# A nanobody against a TIGR03067 domain-containing protein

The surface this nanobody covers on its target, a TIGR03067 domain-containing protein, is a valine-rich patch of beta strands bordered by loops with small polar and charged residues.

Target sequence: MGGGPQSDQETPLVPVPESLEERYLGHWSQGEDSECSISLIIERNDAGELTFRLSGARTAVSGHANATEQWIYLDEVASANFDASAGVLVFRNQGGPDNEPAISECDEKVIVLVPGKR

Starting binder sequence: EVQLVESGGGVVQPGGSLRLSCAASGSIDGIIVMAWYRQAPGKQRELVALITSKGKIYSADSVKGRFTISRVNAKDTVYLQMNSLRPEDTALYYCYMIAFYGDDLYFYWGQGTLVTVSS

In silico complex, binder last:
């Protein structure tokens, strides 16, 4: 992917193939501890549905995820953009419908998550 | 339009040092991440080191203690100081940046600079 804007607009509701969903599976984190430490785990439940567990220092929330080619939506809590060329998730801390911070102890609007250990 | 340009690659003996630099060809507003990736022949591209606009640093385990990423806050420039180089560090090294401006994300890659570590 080259340079240029990527908006955080809603993506189409068209389901992606299961193989495209696999890019989101796993543990995603900032890598280093700080006042704002984020962990995101994306996995499938027994029914094959995408689920998430999002954790900060004082925040823990889980639910269902909905993936597109470039975005993953964590219920109505948050969203993240996937940059496939870099293998990172760009987590939007104000991704909910009400612009509420998903992790209130973090003042960053956008946080880059890298793949972690399982 | 705006491109990232790497420099500082070259041929060096094991145990040697190199300093890579990367600058944007123009101004980039809202840089939140600067990073270095590398890709060796026959391997997948891997993250080497990453620095955020707030100074948080990630380094791959394979380079910790040997490589140091840094940036100049007043400039769109990122550096990778590579010490104690080993043959397995031979790779094409890519600069990568993320900007967040006007509620939009922008992603930038450089063309790569080759580092060869050989005796």
């Amino acid at each position: 992917m080259g340079g240029g804007p990527q908006s955080d607009q809603e993506t189409p509701l068209v389901p992606v193939p299961e193989s495209l969903e696999e890019r989101y599976l796993g543990h995603w984190s900032q890598g280093e501890d700080s006042e704002c430490s984020i962990s995101l785990i994306i996995e499938r439940n027994d029914a094959g549905e995408l689920t998430f567990r999002l954790s900060g220092a004082r925040t823990a929330v889980s639910g269902h995820a909905n993936a597109t080619e470039q975005w993953i939506y964590l219920d109505e809590v948050a969203s993240a953009n996937f940059d496939a060329s870099a293998g990172v998730l760009v987590f939007r801390n104000q991704g909910g419908p009400d612009n509420e911070p998903a992790i209130s102890e973090c003042d960053e609007k956008v946080i880059v998550l890298v793949p972690g250990k399982r | 339009e705006v491109q990232l340009v790497e420099s500082g690659g070259g041929v060096v003996q094991p145990g040697g040092s190199l300093r890579l630099s990367c600058a944007a060809s123009g101004s980039i507003d809202g840089i939140i991440v600067m990073a270095w990736y590398r890709q060796a022949p026959g391997k997948q591209r891997e993250l080497v080191a990453l620095i955020t606009s707030k100074g948080k640093i990630y380094s791959a385990d394979s380079v910790k203690g040997r490589f140091t990423i840094s940036r100049v806050n007043a400039k769109d420039t990122v550096y990778l100081q590579m010490n104690s180089l080993r043959p397995e560090d031979t790779a094409l090294y890519y600069c990568y940046m993320i900007a967040f401006y006007g509620d939009d994300l922008y992603f930038y890659w450089g063309q790569g600079t080759l580092v060869t570590v050989s005796s």

Numbering runs sequentially along each chain and follows no antibody scheme. The target's strands present V88, V90, V110, V112 and V114, along with N81, D83 and R92, and one loop carries the acidic D107 and E108. The binder meets this surface with its three variable loops, CDR1 to CDR3, and part of its framework.

All structures and binding effects here are computed, not measured. Each design is made from and compared with the best one so far, called the reference, which at first is the starting binder.

Design 1. D104→N + L105→Y alters CDR3, where D104 rests on target P5, and L105 touches target N81 and V90 and forms a backbone hydrogen bond with Q6. Introduced into this binder, the pair is a predicted setback. N104 has no steady contact, while Y105 keeps N81 and V90 and adds V110 but loses the Q6 bond. A looser hold on the target's N-terminal segment may be the cause.

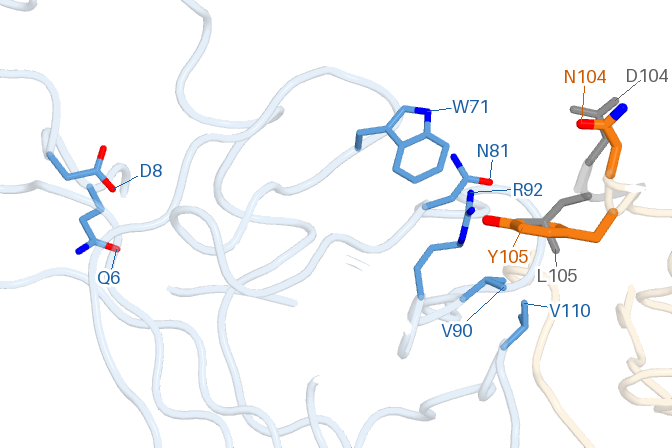
L105→Y + D104→N near target Q6, N81, V90 and V110, with old side chains gray, new ones orange and target residues blue. Dashes in these pictures mark polar contacts in a single prediction; a bond that most other predictions lack is treated as absent in the text.

Design 2. In Y96→K + I98→F, the original CDR3 tyrosine hydrogen-bonds to target D83 and touches A86, while the isoleucine grazes V88, V90 and V112. The edits leave a far weaker predicted binder, with no reliable placement on the target. Lysine could complement D83 but lacks the ring, and phenylalanine may crowd the valines.

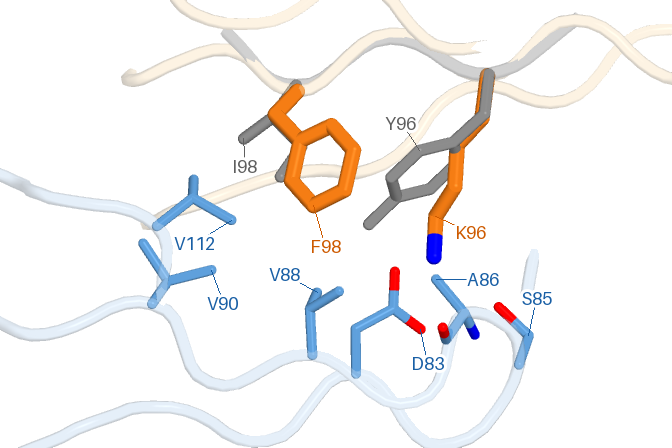
Y96→K + I98→F overlaid on the reference pose, beside target D83, A86, V88, V90 and V112.

Design 3. D104→E + L105→T replaces the binder's contacts with target P5 and with Q6, N81 and V90, respectively. With these edits, predicted binding weakens. The binder shifts, E104 finds no lasting partner, and T105 hydrogen-bonds to target R92. That bond apparently does not repay the lost contacts.

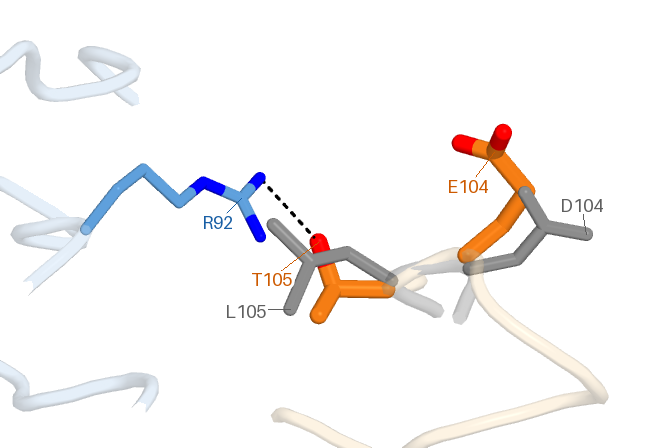
L105→T + D104→E near target R92, with the old binder overlaid on the new pose.

Design 4. V33→L + D104→E lengthens a CDR1 residue lying against target V112 and the aspartate beside target P5. The pair is predicted to make the nanobody bind far worse. L33 still meets V112, but E104 leaves P5 and the binder moves, separating its F100 from target V110 and its L105 from N81 and V90. The larger leucine may push it out of position.

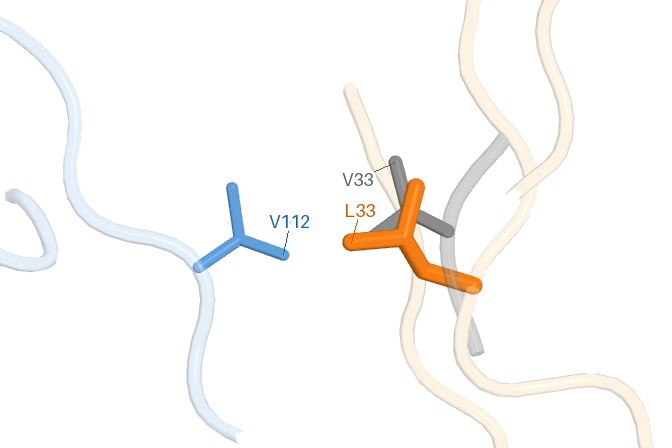
V33→L beside target V112.

Design 5. D104→I + Y106→F removes polar groups from CDR3, where both residues touch target P5 and Y106 also touches G4. When binding is modelled, the result is a large loss relative to the reference. The pose changes, neither new residue holds a contact, and binder L105 leaves target N81. The original pair may help position this loop.

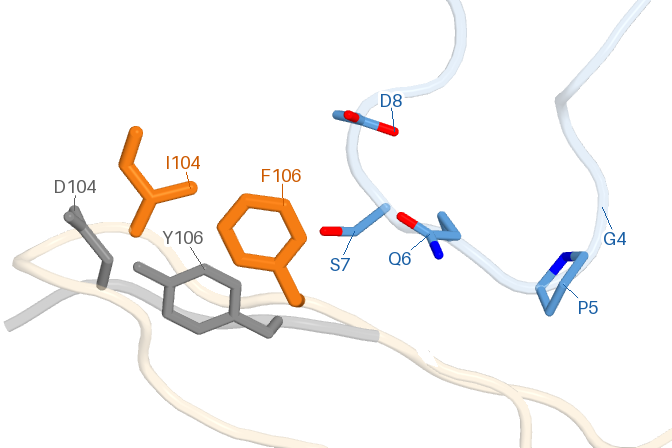
Y106→F + D104→I alongside target residues G4 to D8.

Design 6. L50→A + Y108→L changes a CDR2 leucine that brushes target V112 and V114 and a CDR3 tyrosine on target G3. The computed outcome, set against the reference, is a large loss. No dependable complex emerges, and the modest original contacts do not explain so large an effect.

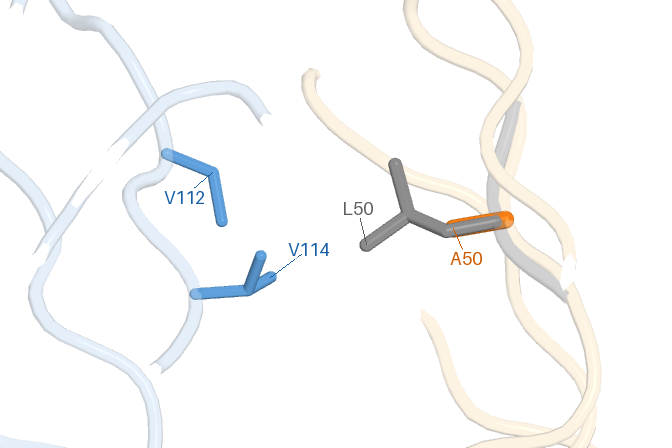
L50→A overlaid on the reference pose, near target V112 and V114.

Design 7. Y96→R + L105→I replaces the tyrosine bonded to target D83 and the leucine at target Q6, N81 and V90. In this binder, the pair is a major setback for predicted binding, and its position on the target becomes uncertain. As in design 2, a positive charge may be a poor substitute for the tyrosine, although neither design isolates that edit.

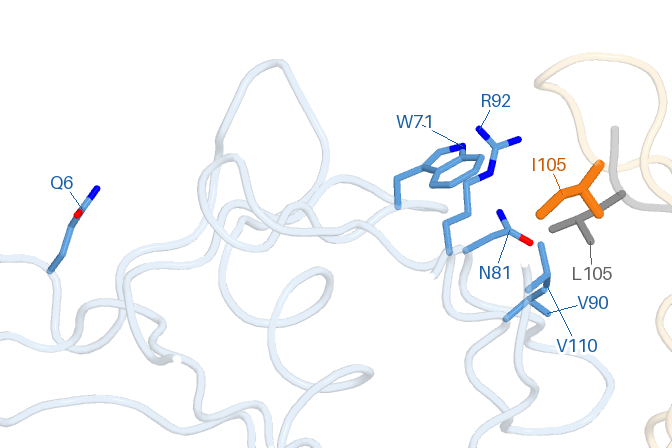
L105→I among target Q6, N81, V90, R92 and V110.

Design 8. D103→A + Y108→T trims CDR3 residues that graze target R92 and rest on G3, respectively. The edits leave a binder predicted to be about equally good, so the reference stays. Neither new residue makes a steady contact; binder L105 trades target N81 and V90 for V110, and binder K56 settles against S34. Both old side chains seem dispensable, which casts suspicion on L50→A in design 6.

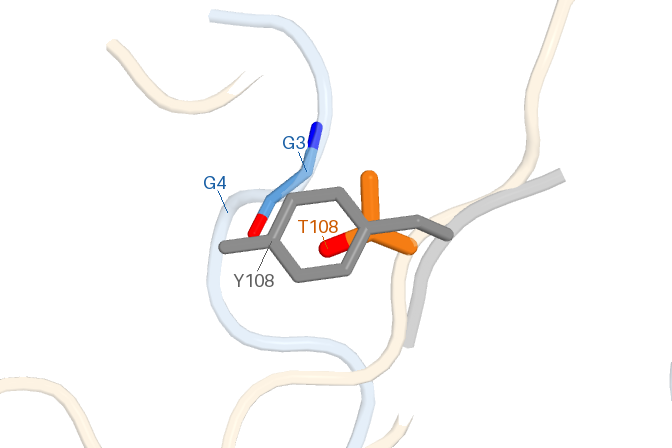
Y108→T beside target G3 and G4.

Design 9. G55→D + L105→V changes a CDR2 glycine with no steady target contact and shortens the leucine at target Q6, N81 and V90. With these edits, predicted binding improves, and this design becomes the reference. V105 now lies against target V110. D55 has no lasting partner, but its neighbor K56 gains a hydrogen bond to the backbone of target C36. Either a subtly reshaped CDR2 or a better-fitting valine could be responsible.

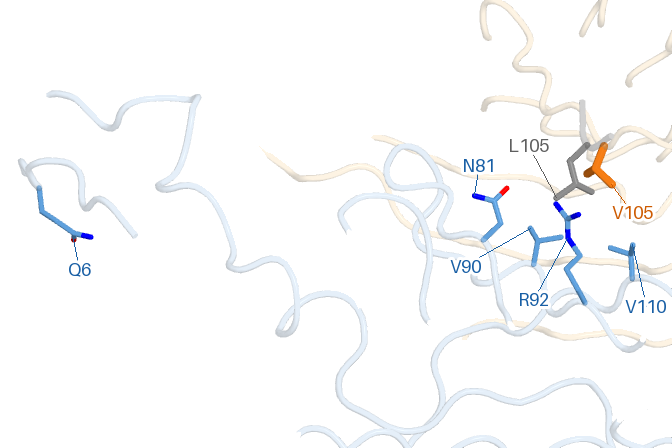
L105→V among target Q6, N81, V90, R92 and V110.

Design 10. I32→V + K54→R alters a CDR1 isoleucine on target V110 and a CDR2 lysine against target E108. The pair is expected to make the nanobody bind worse. R54 forms a salt bridge with E108, but V32 only skims V110 and V112. The lost nonpolar packing may outweigh the new charge pair.

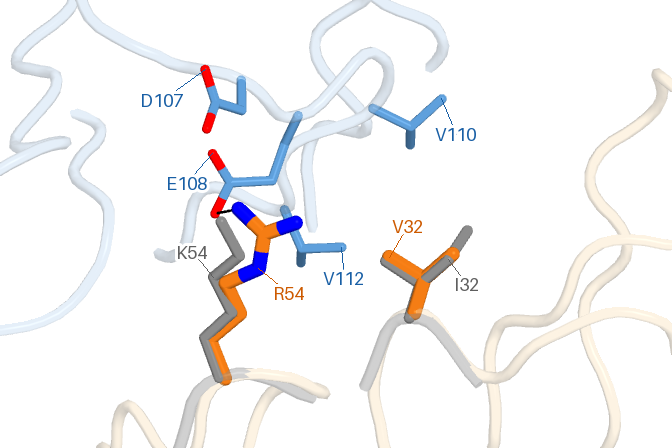
K54→R + I32→V with target D107, E108, V110 and V112.

Design 11. V33→I + Y58→K changes the valine on target V112 and a CDR2 tyrosine on target V114. Modelling this variant's binding gives a large loss relative to the reference, with no trustworthy pose. Extra bulk at binder position 33, or a charge replacing the ring over V114, could each be to blame.

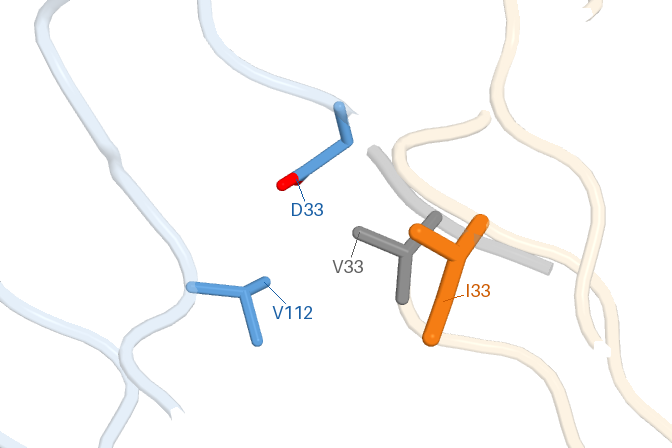
V33→I near target D33 and V112.

Design 12. L50→D + Y58→H makes CDR2 more polar where L50 brushes target V112 and V114 and Y58 covers V114. Compared with the reference, the predicted outcome is a large loss. The binder cannot be placed reliably, plausibly because burying an aspartate against valines strips away its water without offering a polar partner.

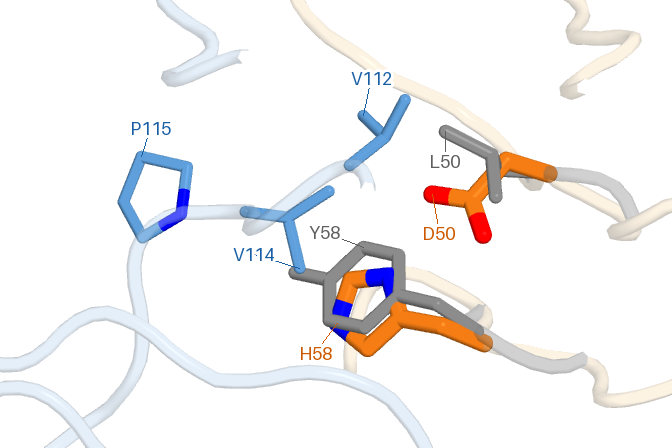
Y58→H + L50→D overlaid on the reference pose, by target V112, V114 and P115.

Design 13. F100→W + V105→A enlarges one CDR3 residue on target V110 and shrinks another. Introduced together, they are a severe setback for computed binding. W100 touches target K109 and V110, A105 only grazes R92, and binder K56 loses its hydrogen bonds to Q30 and C36. Alanine may be too small to cover the patch, or tryptophan may displace the binder.

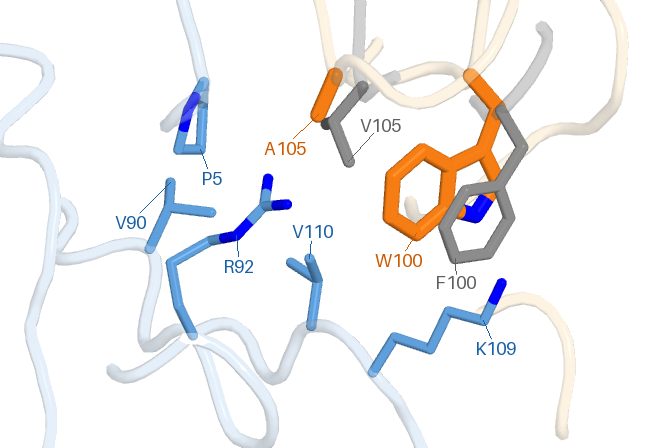
V105→A + F100→W near target V90, R92, K109 and V110.

Design 14. K54→R + I98→F changes the lysine against target E108 and the isoleucine now packed against target V112. The edits leave a far weaker binder in the prediction, without a settled pose. I98→F also appears in design 2, suggesting too little room for a ring there.

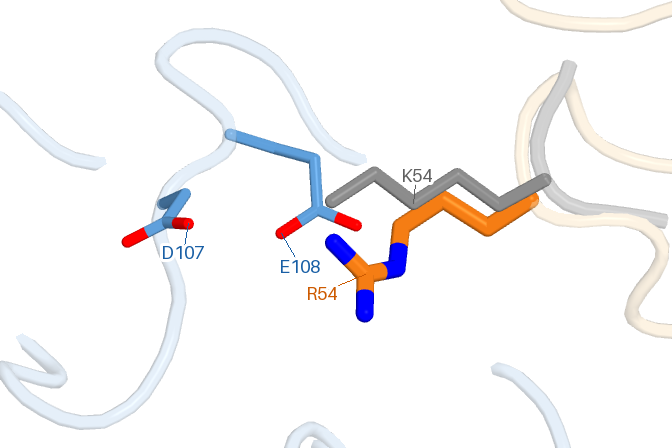
K54→R overlaid on the reference pose, beside target D107 and E108.

Design 15. Y96→F + I98→D removes the hydroxyl bonded to target D83 and puts an acid where isoleucine meets target V112. With these edits, predicted binding weakens sharply, and no credible arrangement is found. Both the missing hydrogen bond and a charge facing the valines are likely costs.

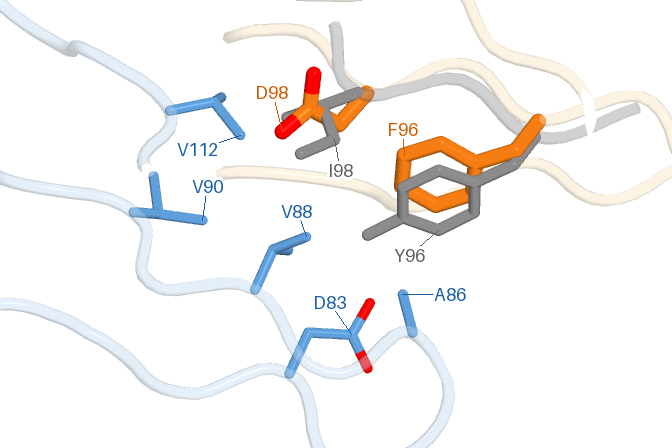
I98→D + Y96→F overlaid on the reference pose, with target D83, A86, V88, V90 and V112.

Design 16. K54→L + F107→L replaces the lysine at target E108 and a CDR3 ring spanning target N81, D83 and V90. The pair is computed to make the nanobody bind worse. L54 still touches E108, L107 keeps only D83, and binder K56 loses its bonds to target Q30 and C36. Reduced coverage and the loss of a positive charge near the acidic loop may both matter.

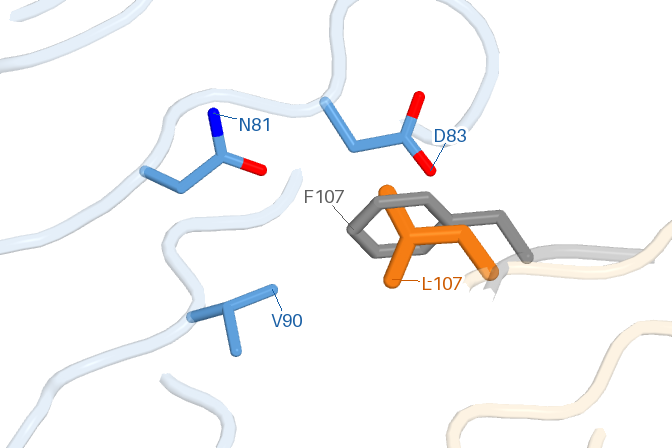
F107→L beside target N81, D83 and V90.

Design 17. Y58→K + F107→Q exchanges the binder's rings on target V114 and on N81, D83 and V90 for flexible polar chains. Examined for binding, the variant shows a large predicted loss against the reference. Its placement is unresolved, but both edits probably cost packing against the valines.

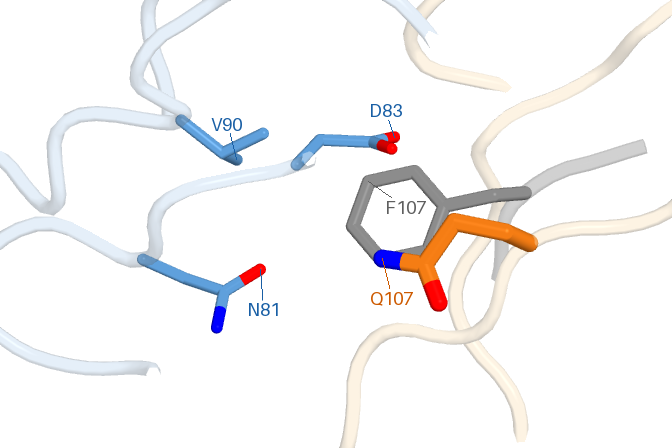
F107→Q beside target N81, D83 and V90.

Design 18. T52→L + F100→P changes a CDR2 threonine without a steady contact and the phenylalanine on target V110. With the reference as the comparison, the modelled outcome is a large loss, and no convincing complex forms. Proline removes the aromatic surface and may distort CDR3, while leucine may crowd the interface.

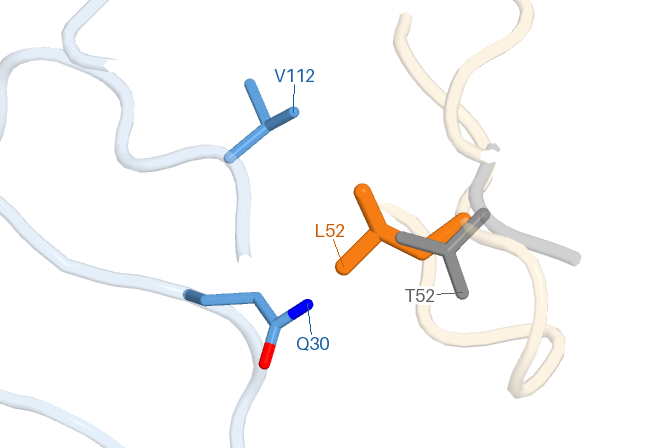
T52→L overlaid on the reference pose, near target Q30 and V112.

Design 19. V33→A + K54→R shrinks the valine on target V112 and replaces the lysine at target E108. Introduced into this binder, the pair is a predicted improvement and becomes the reference. R54 forms salt bridges with target D107 and E108. A33 only skims V112, but binder L50, Y58 and I98 gain packing against target V112, G31 and V90, respectively. Alanine may let the surfaces settle closer. Since K54→R also appears in designs 10 and 14, it does not ensure a gain.

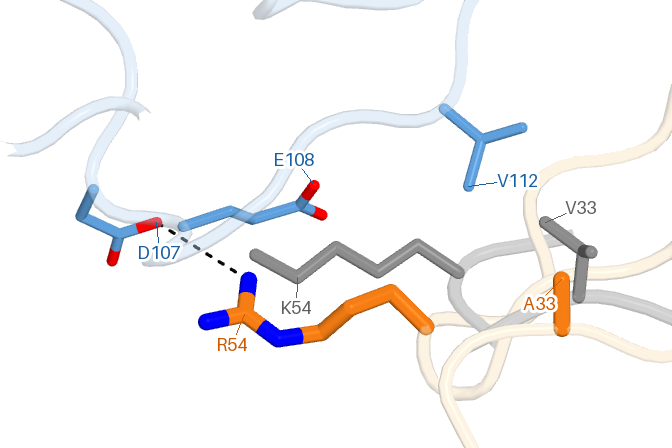
K54→R + V33→A with target D107, E108 and V112.

The best design overall is design 19, which carries V33→A + K54→R + G55→D + L105→V. It is predicted to bind far better than the starting binder, with a confidently modelled interface.

Final binder sequence: EVQLVESGGGVVQPGGSLRLSCAASGSIDGIIAMAWYRQAPGKQRELVALITSRDKIYSADSVKGRFTISRVNAKDTVYLQMNSLRPEDTALYYCYMIAFYGDDVYFYWGQGTLVTVSS

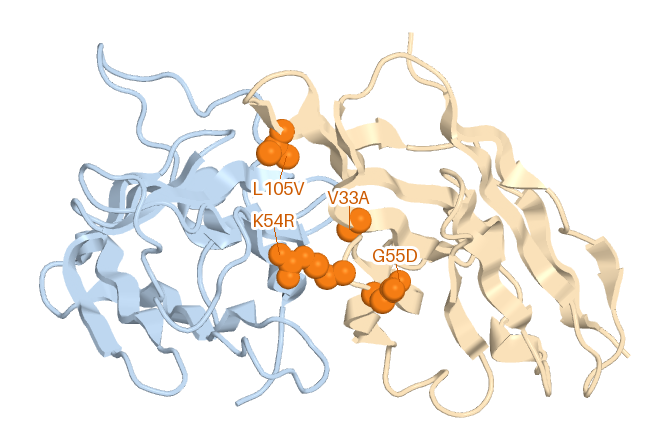
The whole final complex, with the target pale blue, the binder pale orange and side chains that differ from the start as orange spheres.

Because every edit comes paired with another, the preferences at single positions remain inferences. Over the target's valines, the predictions favor a closely fitted nonpolar surface: binder I32 and F100 on target V110, L50 on V112, I98 on V90 and V112, and L47 and Y58 on V114. They also favor a small residue at binder position 33, and valine at 105 with phenylalanine at 107, both of which finish against target N81 and V90.

Around that patch, the predictions favor matched polar partners. Binder Y96 hydrogen-bonds to target D83, K56 to S34, and the framework residues Y37 and W109 to the A86 backbone and S85. Arginine at binder position 54, accompanied by alanine at 33, suits the target's acidic D107 and E108.

The binder edits to avoid, on these predictions, are added bulk at 33 or 98, charges at 50, 58 or 98, replacement of D104, and removal of the aromatic rings at 58, 96, 100 or 107. Positions 103 and 108 appear to tolerate smaller side chains.